# Nanobody design against fungal cytochrome c oxidase subunit 6

The target is mitochondrial cytochrome c oxidase subunit 6 from fungi.

Target sequence: MSHSQDRNNFESFNEKYEKFFKNVEDLFELQRGLNNAFAYDFVPMPSVIEEALRAARRVNDFPTAVRIFEGIKHKVKNKKQYQQYLDELKSLREELGISLKEELM

Starting nanobody, numbered sequentially along the chain: QVQLVESGGGLVQAGGSLRLSCAASGRNFIFYNVGWFRQAQGKEREFVATIRGYLGSTYYTNSVKGRFTISRDDATNTVYLQMNSLKPEDTAIYYCAANSRYRRGEYPDPSGYDYWGQGTQVTVSS

Backbone model:
Amino acid sequence: MSHSQDRNNFESFNEKYEKFFKNVEDLFELQRGLNNAFAYDFVPMPSVIEEALRAARRVNDFPTAVRIFEGIKHKVKNKKQYQQYLDELKSLREELGISLKEELM
Amino acid sequence: QVQLVESGGGLVQAGGSLRLSCAASGRNFIFYNVGWFRQAQGKEREFVATIRGYLGSTYYTNSVKGRFTISRDDATNTVYLQMNSLKPEDTAIYYCAANSRYRRGEYPDPSGYDYWGQGTQVTVSS
Repeated sequence: MSHSQDRNNFESFNEKYEKFFKNVEDLFELQRGLNNAFAYDFVPMPSVIEEALRAARRVNDFPTAVRIFEGIKHKVKNKKQYQQYLDELKSLREELGISLKEELM
Repeated sequence: QVQLVESGGGLVQAGGSLRLSCAASGRNFIFYNVGWFRQAQGKEREFVATIRGYLGSTYYTNSVKGRFTISRDDATNTVYLQMNSLKPEDTAIYYCAANSRYRRGEYPDPSGYDYWGQGTQVTVSS
């Protein structure tokens, strides 16, 4: 697969799941969408993660919000990439009242 | 909260080159889509080039393809527009713009960008 095809597929993936999570309104569909999105080799961009977190808040399911961050943690290549996601999403976590798994101890 | 500052504009002879810089303060720029727009006197702001967040896909308006190159240096949190073979019709105020959302087909539209710099003047004399 060429570099430009990979980049196009990544863009399509992020656009698709951003729209999906923006519109989802029940927990079952949210969890199914997360399973599908995280099955790809792609790590979803922060904009997709934002909509998934807002959906978790909308359906009032805190465990799903914590699980999303654990999913990112296991998919990124290293701790630096995970920290980049945490930094980008920090304001949103504070807005939504979401704690990380490591903060719950 | 992202603040953008453009630099590198100036006066150059036709056929010459300039490199514009867009420096960001605040958060990591790697996730942001960054575009360059330009506005000539009496005309509407038009799309020039964009570099997408993370994987770095690039897109150019037809009139600059092969002459302009957009690139990103994540270590310095800076996006560059290398402008070669400049023509008088490239004269404009060049604006850097950014957003953090992926939207196919929206990159040429200025309304899709949340953050804007104040612009830098590029003047190409004949």

All structures and binding effects described here are predicted by computation, and none has been measured.

## 1. R52K, R101Y and Y102W

The first design changes binder residues R52 in CDR2 and R101 and Y102 in CDR3. The starting nanobody serves as the template, and it has no reliable pose from which to assign contacts.

Under these changes, predicted binding is worse. The variant also lacks a dependable pose, so contacts cannot explain the decline, and the template stays.

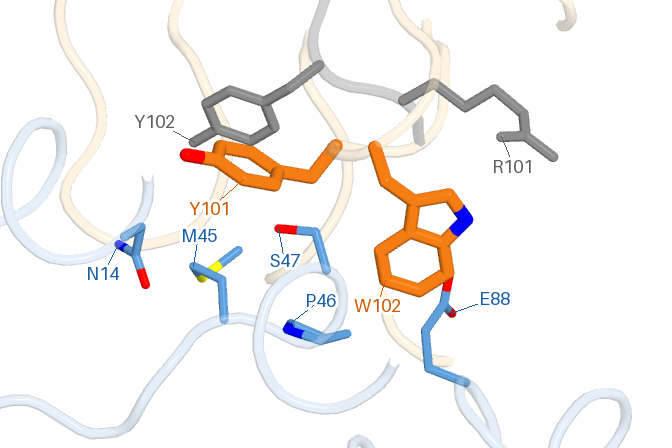
Y102W and R101Y near target N14, M45, P46, S47 and E88, with the old binder laid onto the new pose, old side chains in gray, new ones in orange and target residues in blue. In every panel, a dashed line is a polar contact in that particular model; the text follows the consensus of the predictions, so the two can differ.

## 2. F31W, Y54F and G56W

This design enlarges binder F31 in CDR1, while in CDR2 it removes the hydroxyl of Y54 and replaces G56 with tryptophan. None of these residues has assignable contacts yet.

Should the binder carry these changes, its affinity is expected to fall. The added aromatic surface yields no settled binding mode, and the changes, which cannot be judged separately, are discarded.

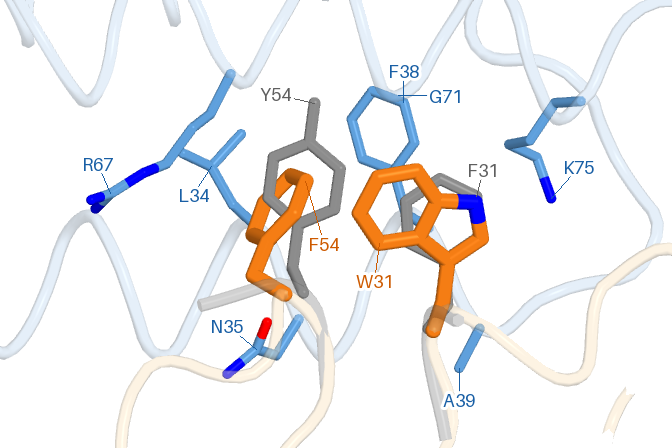
F31W and Y54F near target L34, N35, F38, A39, R67, G71 and K75, with the old binder laid onto the new pose.

## 3. G53S

Binder G53, in CDR2 and likewise without known contacts, gains a small polar side chain.

Following G53S, the binder is predicted to bind more strongly, and this design becomes the template. A credible pose emerges, with S53 just grazing target M45. So light a contact hardly explains the gain; serine may instead restrict the loop's flexibility.

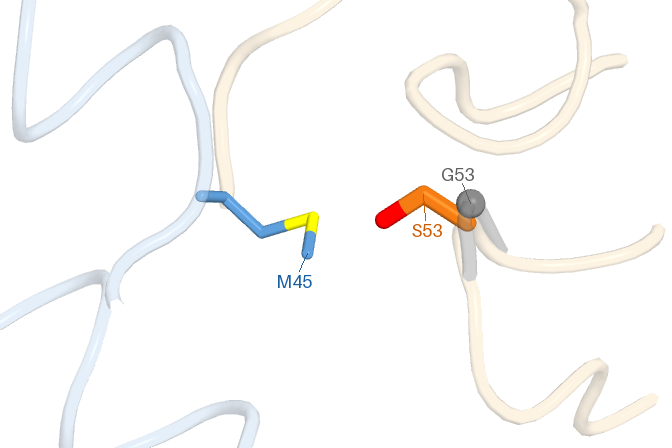
G53S beside target M45.

## 4. R27G

Binder R27 in CDR1 forms a salt bridge with target E88. Glycine removes both its charge and its reach.

With R27G in place, the binder is predicted to outbind the template, and the change is kept. G27 only brushes E88, but the backbone of neighbouring binder N28 gains a hydrogen bond to that glutamate. Glycine probably lets the loop adjust so that a main-chain contact more than repays the lost salt bridge.

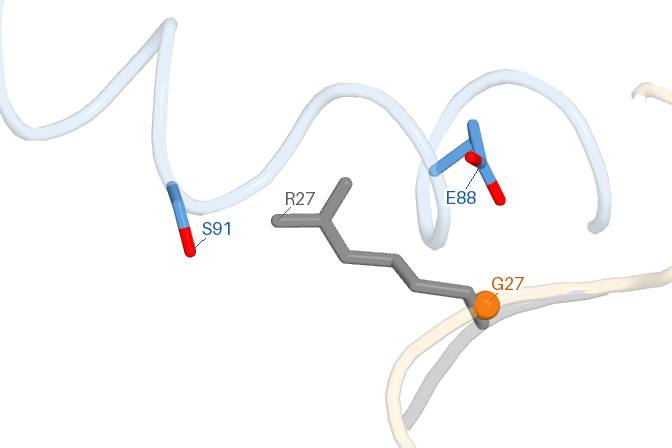
R27G near target E88 and S91.

## 5. Y32F, R52L and R104S

Binder Y32 in CDR1 rests against target E88 and hydrogen-bonds to it. Binder R52 forms a salt bridge with target E11, while R104 in CDR3 lightly touches target N8, E11, S12 and E15.

Under these changes, modelled binding is much worse, and they are dropped. No reliable pose survives. Removing polar partners from both E11 and E88 is a plausible cause, though no single change can be blamed.

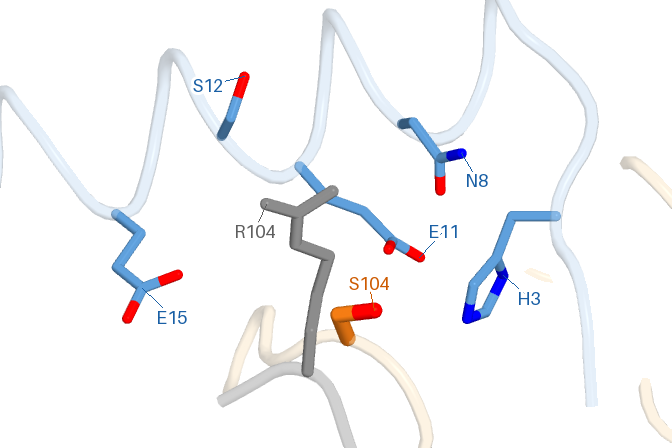
R104S near target H3, N8, E11, S12 and E15.

## 6. Y54K, S100Y and R104K

Binder Y54 lies against target F10 and M45 and hydrogen-bonds to Q81. In CDR3, binder S100 makes a backbone hydrogen bond to target S47, and R104 sits at the margin of the interface.

Should the binder carry these changes, its predicted affinity will fall sharply, so the template stands. The pose becomes uncertain. Lysine may suit the hydrophobic patch poorly, or tyrosine may crowd the backbone contact at position 100, but the effects are confounded.

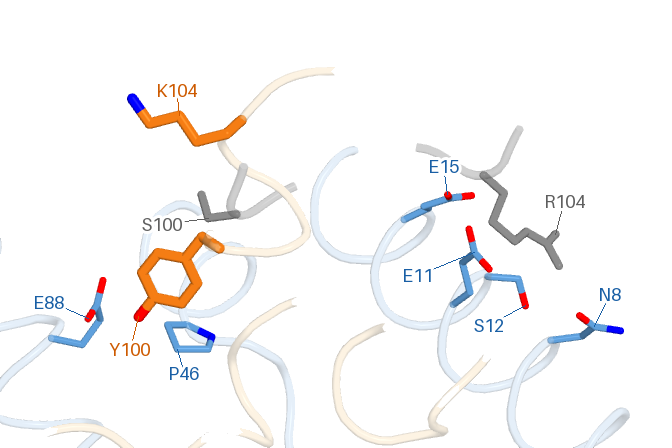
S100Y and R104K near target N8, E11, S12, E15, P46 and E88.

## 7. R52N

Here the only change is to binder R52, the salt-bridge partner of target E11.

Following R52N, the binder is expected to bind far more weakly, and arginine is retained. The variant has no well-defined pose. Asparagine is polar but short and neutral, which suggests that E11 needs a partner with both reach and positive charge.

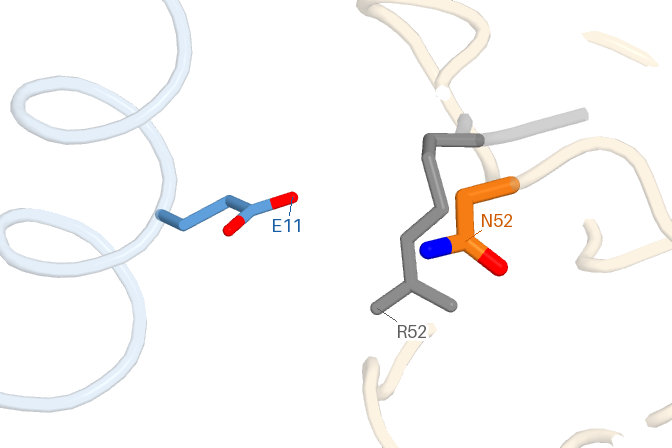
R52N beside target E11.

## 8. F31Y

Binder F31 nestles among target M45, P46, Q84, Y85 and E88. Tyrosine adds a hydroxyl at the tip of its ring.

With F31Y in place, the binder appears in the model to fall far short of the template, and the change is rejected. Its position on the target is no longer clear. The site may fit phenylalanine closely, leaving no room or hydrogen-bond partner for a hydroxyl.

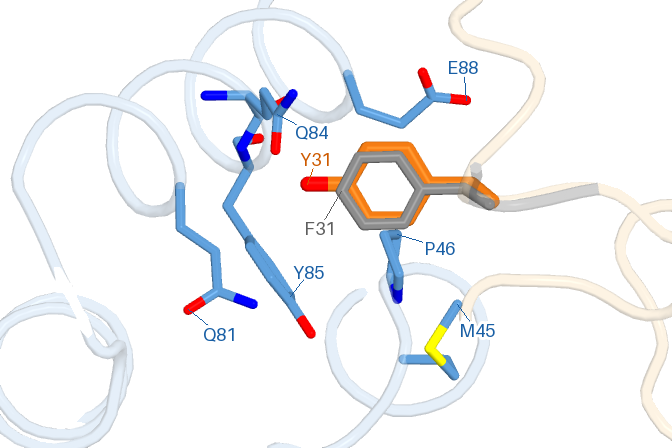
F31Y among target M45, P46, Q81, Q84, Y85 and E88, with the variant laid onto the earlier pose.

## 9. Y54I

Isoleucine replaces binder Y54, which covers target F10 and M45 and hydrogen-bonds to Q81.

Under Y54I, computed binding is much worse, and the template is unchanged. The design loses its defined pose. Hydrophobicity alone seems insufficient here, since a short, branched side chain offers neither the flat ring nor the hydroxyl of tyrosine.

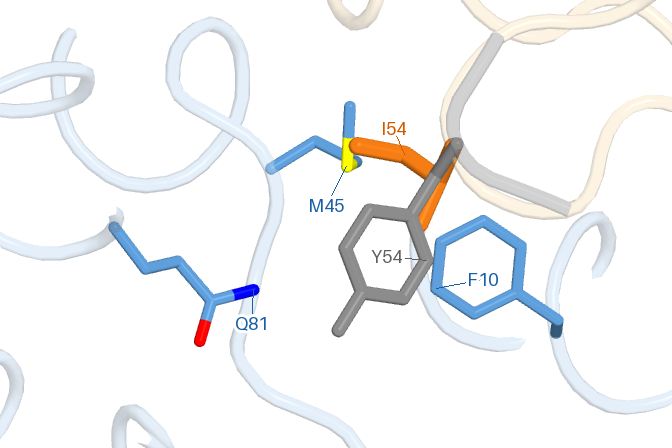
Y54I near target F10, M45 and Q81, with the variant laid onto the earlier pose.

## 10. N28T, R52N and R104L

Binder N28 hydrogen-bonds through its backbone to target E88, R52 pairs with E11, and R104 skims the helix around E11.

Should the binder carry these changes, its affinity is predicted to drop steeply, and none is adopted. No trustworthy pose is found. R52N alone has a similarly large effect, so this design says little about positions 28 and 104.

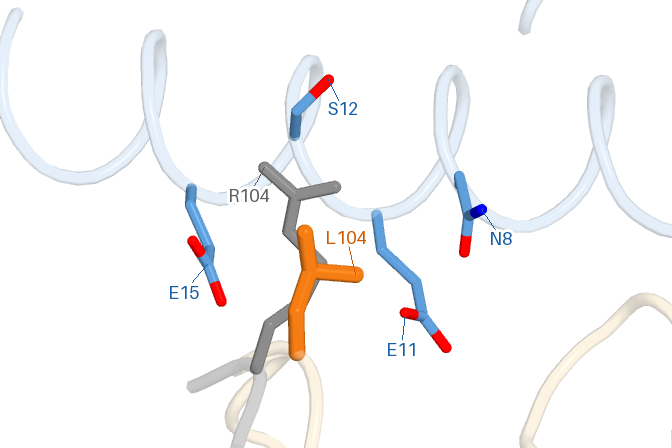
R104L near target N8, E11, S12 and E15.

## 11. Y54N

Asparagine takes the place of binder Y54, beside target F10, M45 and Q81.

Following Y54N, the binder is modelled as binding far more weakly, and tyrosine stays. The pose is again unresolved. Together with Y54I, this suggests that neither a small polar group nor an aliphatic one can replace a residue that combines broad packing with a far-reaching hydroxyl.

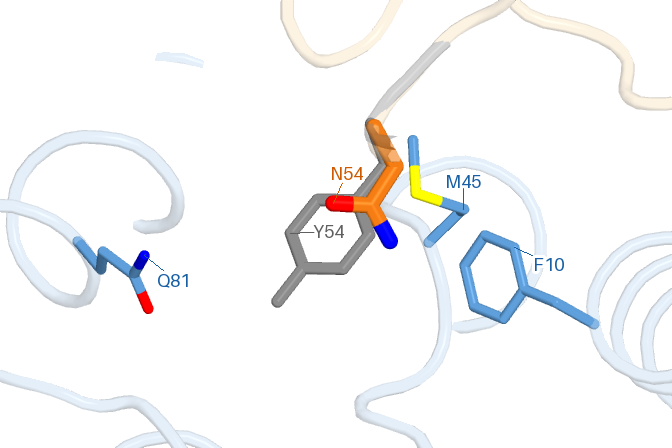
Y54N near target F10, M45 and Q81.

## 12. Y102F

Binder Y102 in CDR3 sits against target F10, E11 and N14. The change keeps its ring and removes its hydroxyl.

With Y102F in place, the binder is expected to outbind the template, which it now replaces. F102 preserves those contacts and also reaches target E15 and M45. The hydroxyl makes no evident hydrogen bond to the target, so its removal probably lets the ring settle better against F10 and M45.

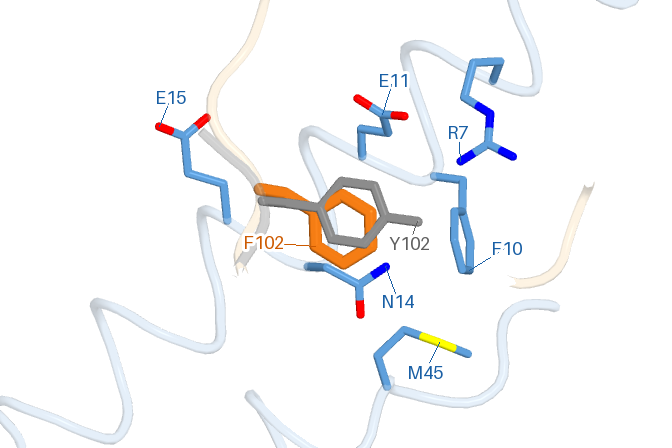
Y102F among target R7, F10, E11, N14, E15 and M45.

## 13. G27R, Y32F and S53G

This design restores the starting residues at binder G27, which grazes target E88, and S53, which grazes F10 and M45. It also removes the hydroxyl through which binder Y32 bonds to E88.

Under these changes, predicted binding is much worse, and they are set aside. No dependable pose remains. Undoing two earlier gains and losing a hydrogen bond could each contribute.

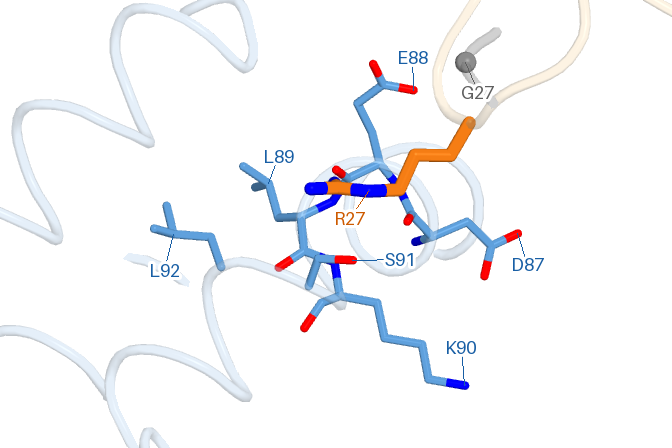
G27R near target D87, E88, L89, K90, S91 and L92, with the variant laid onto the earlier pose.

## 14. Y32F

Y32F now appears alone, at the binder residue that both packs against target E88 and hydrogen-bonds to it.

Should the binder carry Y32F, its computed affinity will fall sharply, so the template is retained. The variant cannot be placed reliably. Since only a hydroxyl is removed, its bond to E88 seems important in this particular template.

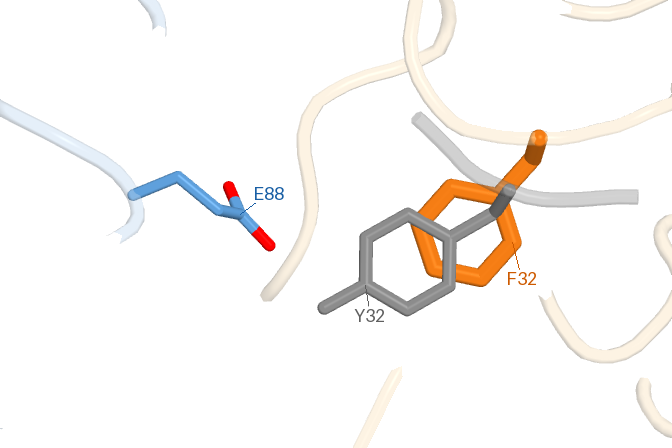
Y32F beside target E88.

## 15. F31S, Y32V and R101K

Binder F31 occupies the site around target M45, P46 and Y85, and Y32 engages E88. Binder R101 lies against target E18 and S47 and forms salt bridges with E18, E50 and E51.

Following these changes, the binder is predicted to bind far more weakly, and they are discarded. The pose is lost. CDR1 gives up much of its aromatic surface, and lysine may span the acidic cluster less well than arginine, but neither explanation is isolated.

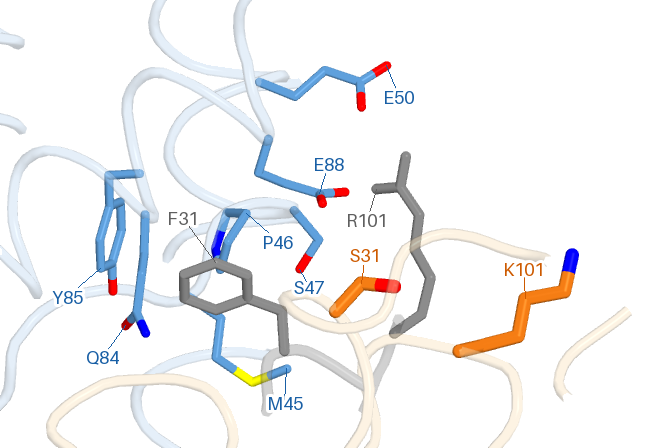
F31S and R101K near target M45, P46, S47, E50, Q84, Y85 and E88.

## 16. F29L, Y32F and S53G

Binder F29 in CDR1 has no consistent contact with the target. Y32 hydrogen-bonds to target E88, and S53 lightly touches F10 and M45.

With these changes in place, the binder is predicted to outbind the template, and all three are carried forward. L29 also makes no lasting contact, F32 brushes target M45 and E88, and G53 brushes M45. Binder Y54 gains a hydrogen bond to the backbone of target V43.

The direct contacts explain little of this gain. Y32F is unfavorable alone, and also with S53G and G27R in design 13. Leucine at 29, perhaps with glycine at 27 and 53, may reshape the loops so that the Y32 hydroxyl becomes dispensable, but no change can take sole credit.

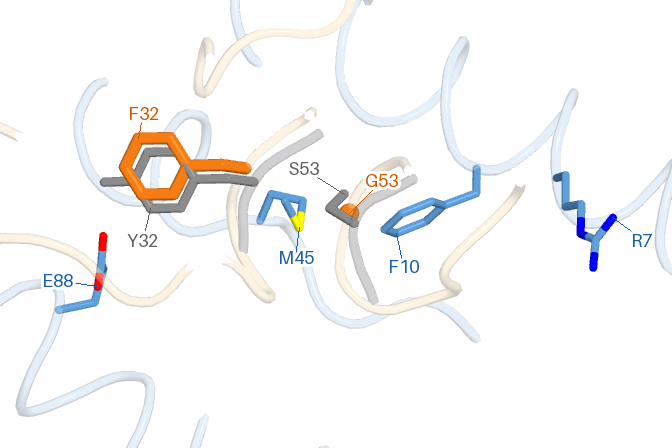
Y32F and S53G near target R7, F10, M45 and E88.

## 17. F102V

Valine replaces binder F102, which is in contact with target F10, E11, N14 and M45.

Under F102V, modelled binding is much worse, and phenylalanine is kept. No convincing pose is obtained. Valine is probably too small to span the surface that either phenylalanine or tyrosine covers.

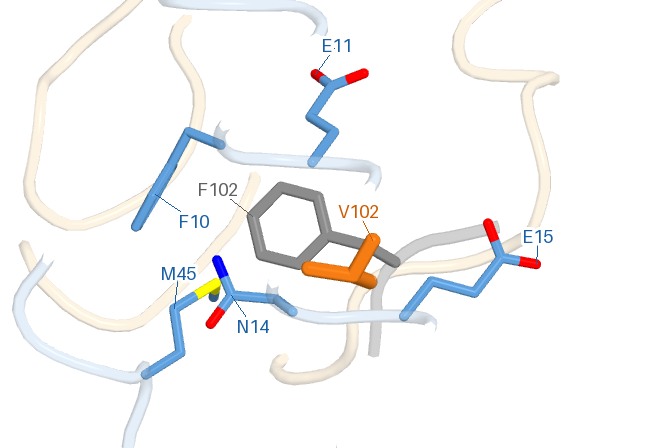
F102V near target F10, E11, N14, E15 and M45.

## The resulting binder and the target's preferences

Design 16 is the best overall, with a confidently modelled interface and far better predicted binding than the starting nanobody. It carries R27G, F29L, Y32F and Y102F, with position 53 back at glycine.

Final sequence: QVQLVESGGGLVQAGGSLRLSCAASGGNLIFFNVGWFRQAQGKEREFVATIRGYLGSTYYTNSVKGRFTISRDDATNTVYLQMNSLKPEDTAIYYCAANSRFRRGEYPDPSGYDYWGQGTQVTVSS

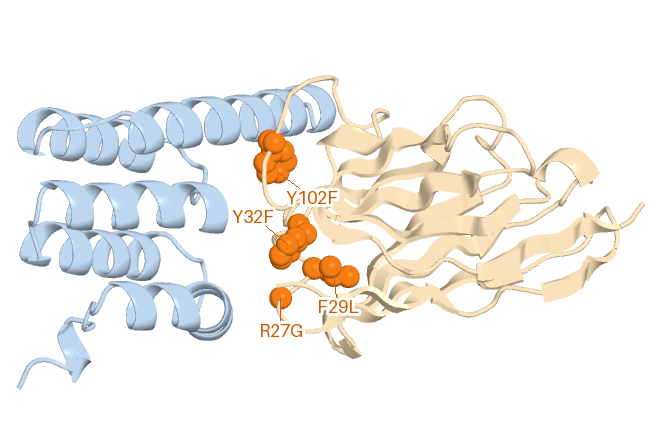
The final complex, with the target in pale blue, the binder in pale orange and side chains that differ from the start as orange spheres.

The predictions favor aromatic binder residues around target F10 and M45. Phenylalanine suits position 31, against target M45, P46 and Y85, and position 102, against F10 and M45. Position 54 favors tyrosine, which packs on F10 and M45 and bonds to the V43 backbone. Binder L55 adds packing on F10.

The target's acidic side chains favor arginine: binder R52 for E11 and, on less direct evidence, R101 for E18, E50 and E51. Hydrogen bonds from the binder's N28 backbone to E88, S100 backbone to S47 and S57 to R7 complete the interface. Glycine is preferred to arginine at binder position 27, probably because it lets the backbone approach E88.

The predictions argue against shortening and neutralizing R52, adding a hydroxyl to F31, and replacing the rings at 54 or 102 with small side chains. They also disfavor removing the Y32 hydroxyl on its own, a loss accommodated only in the design that also carries L29 and G53.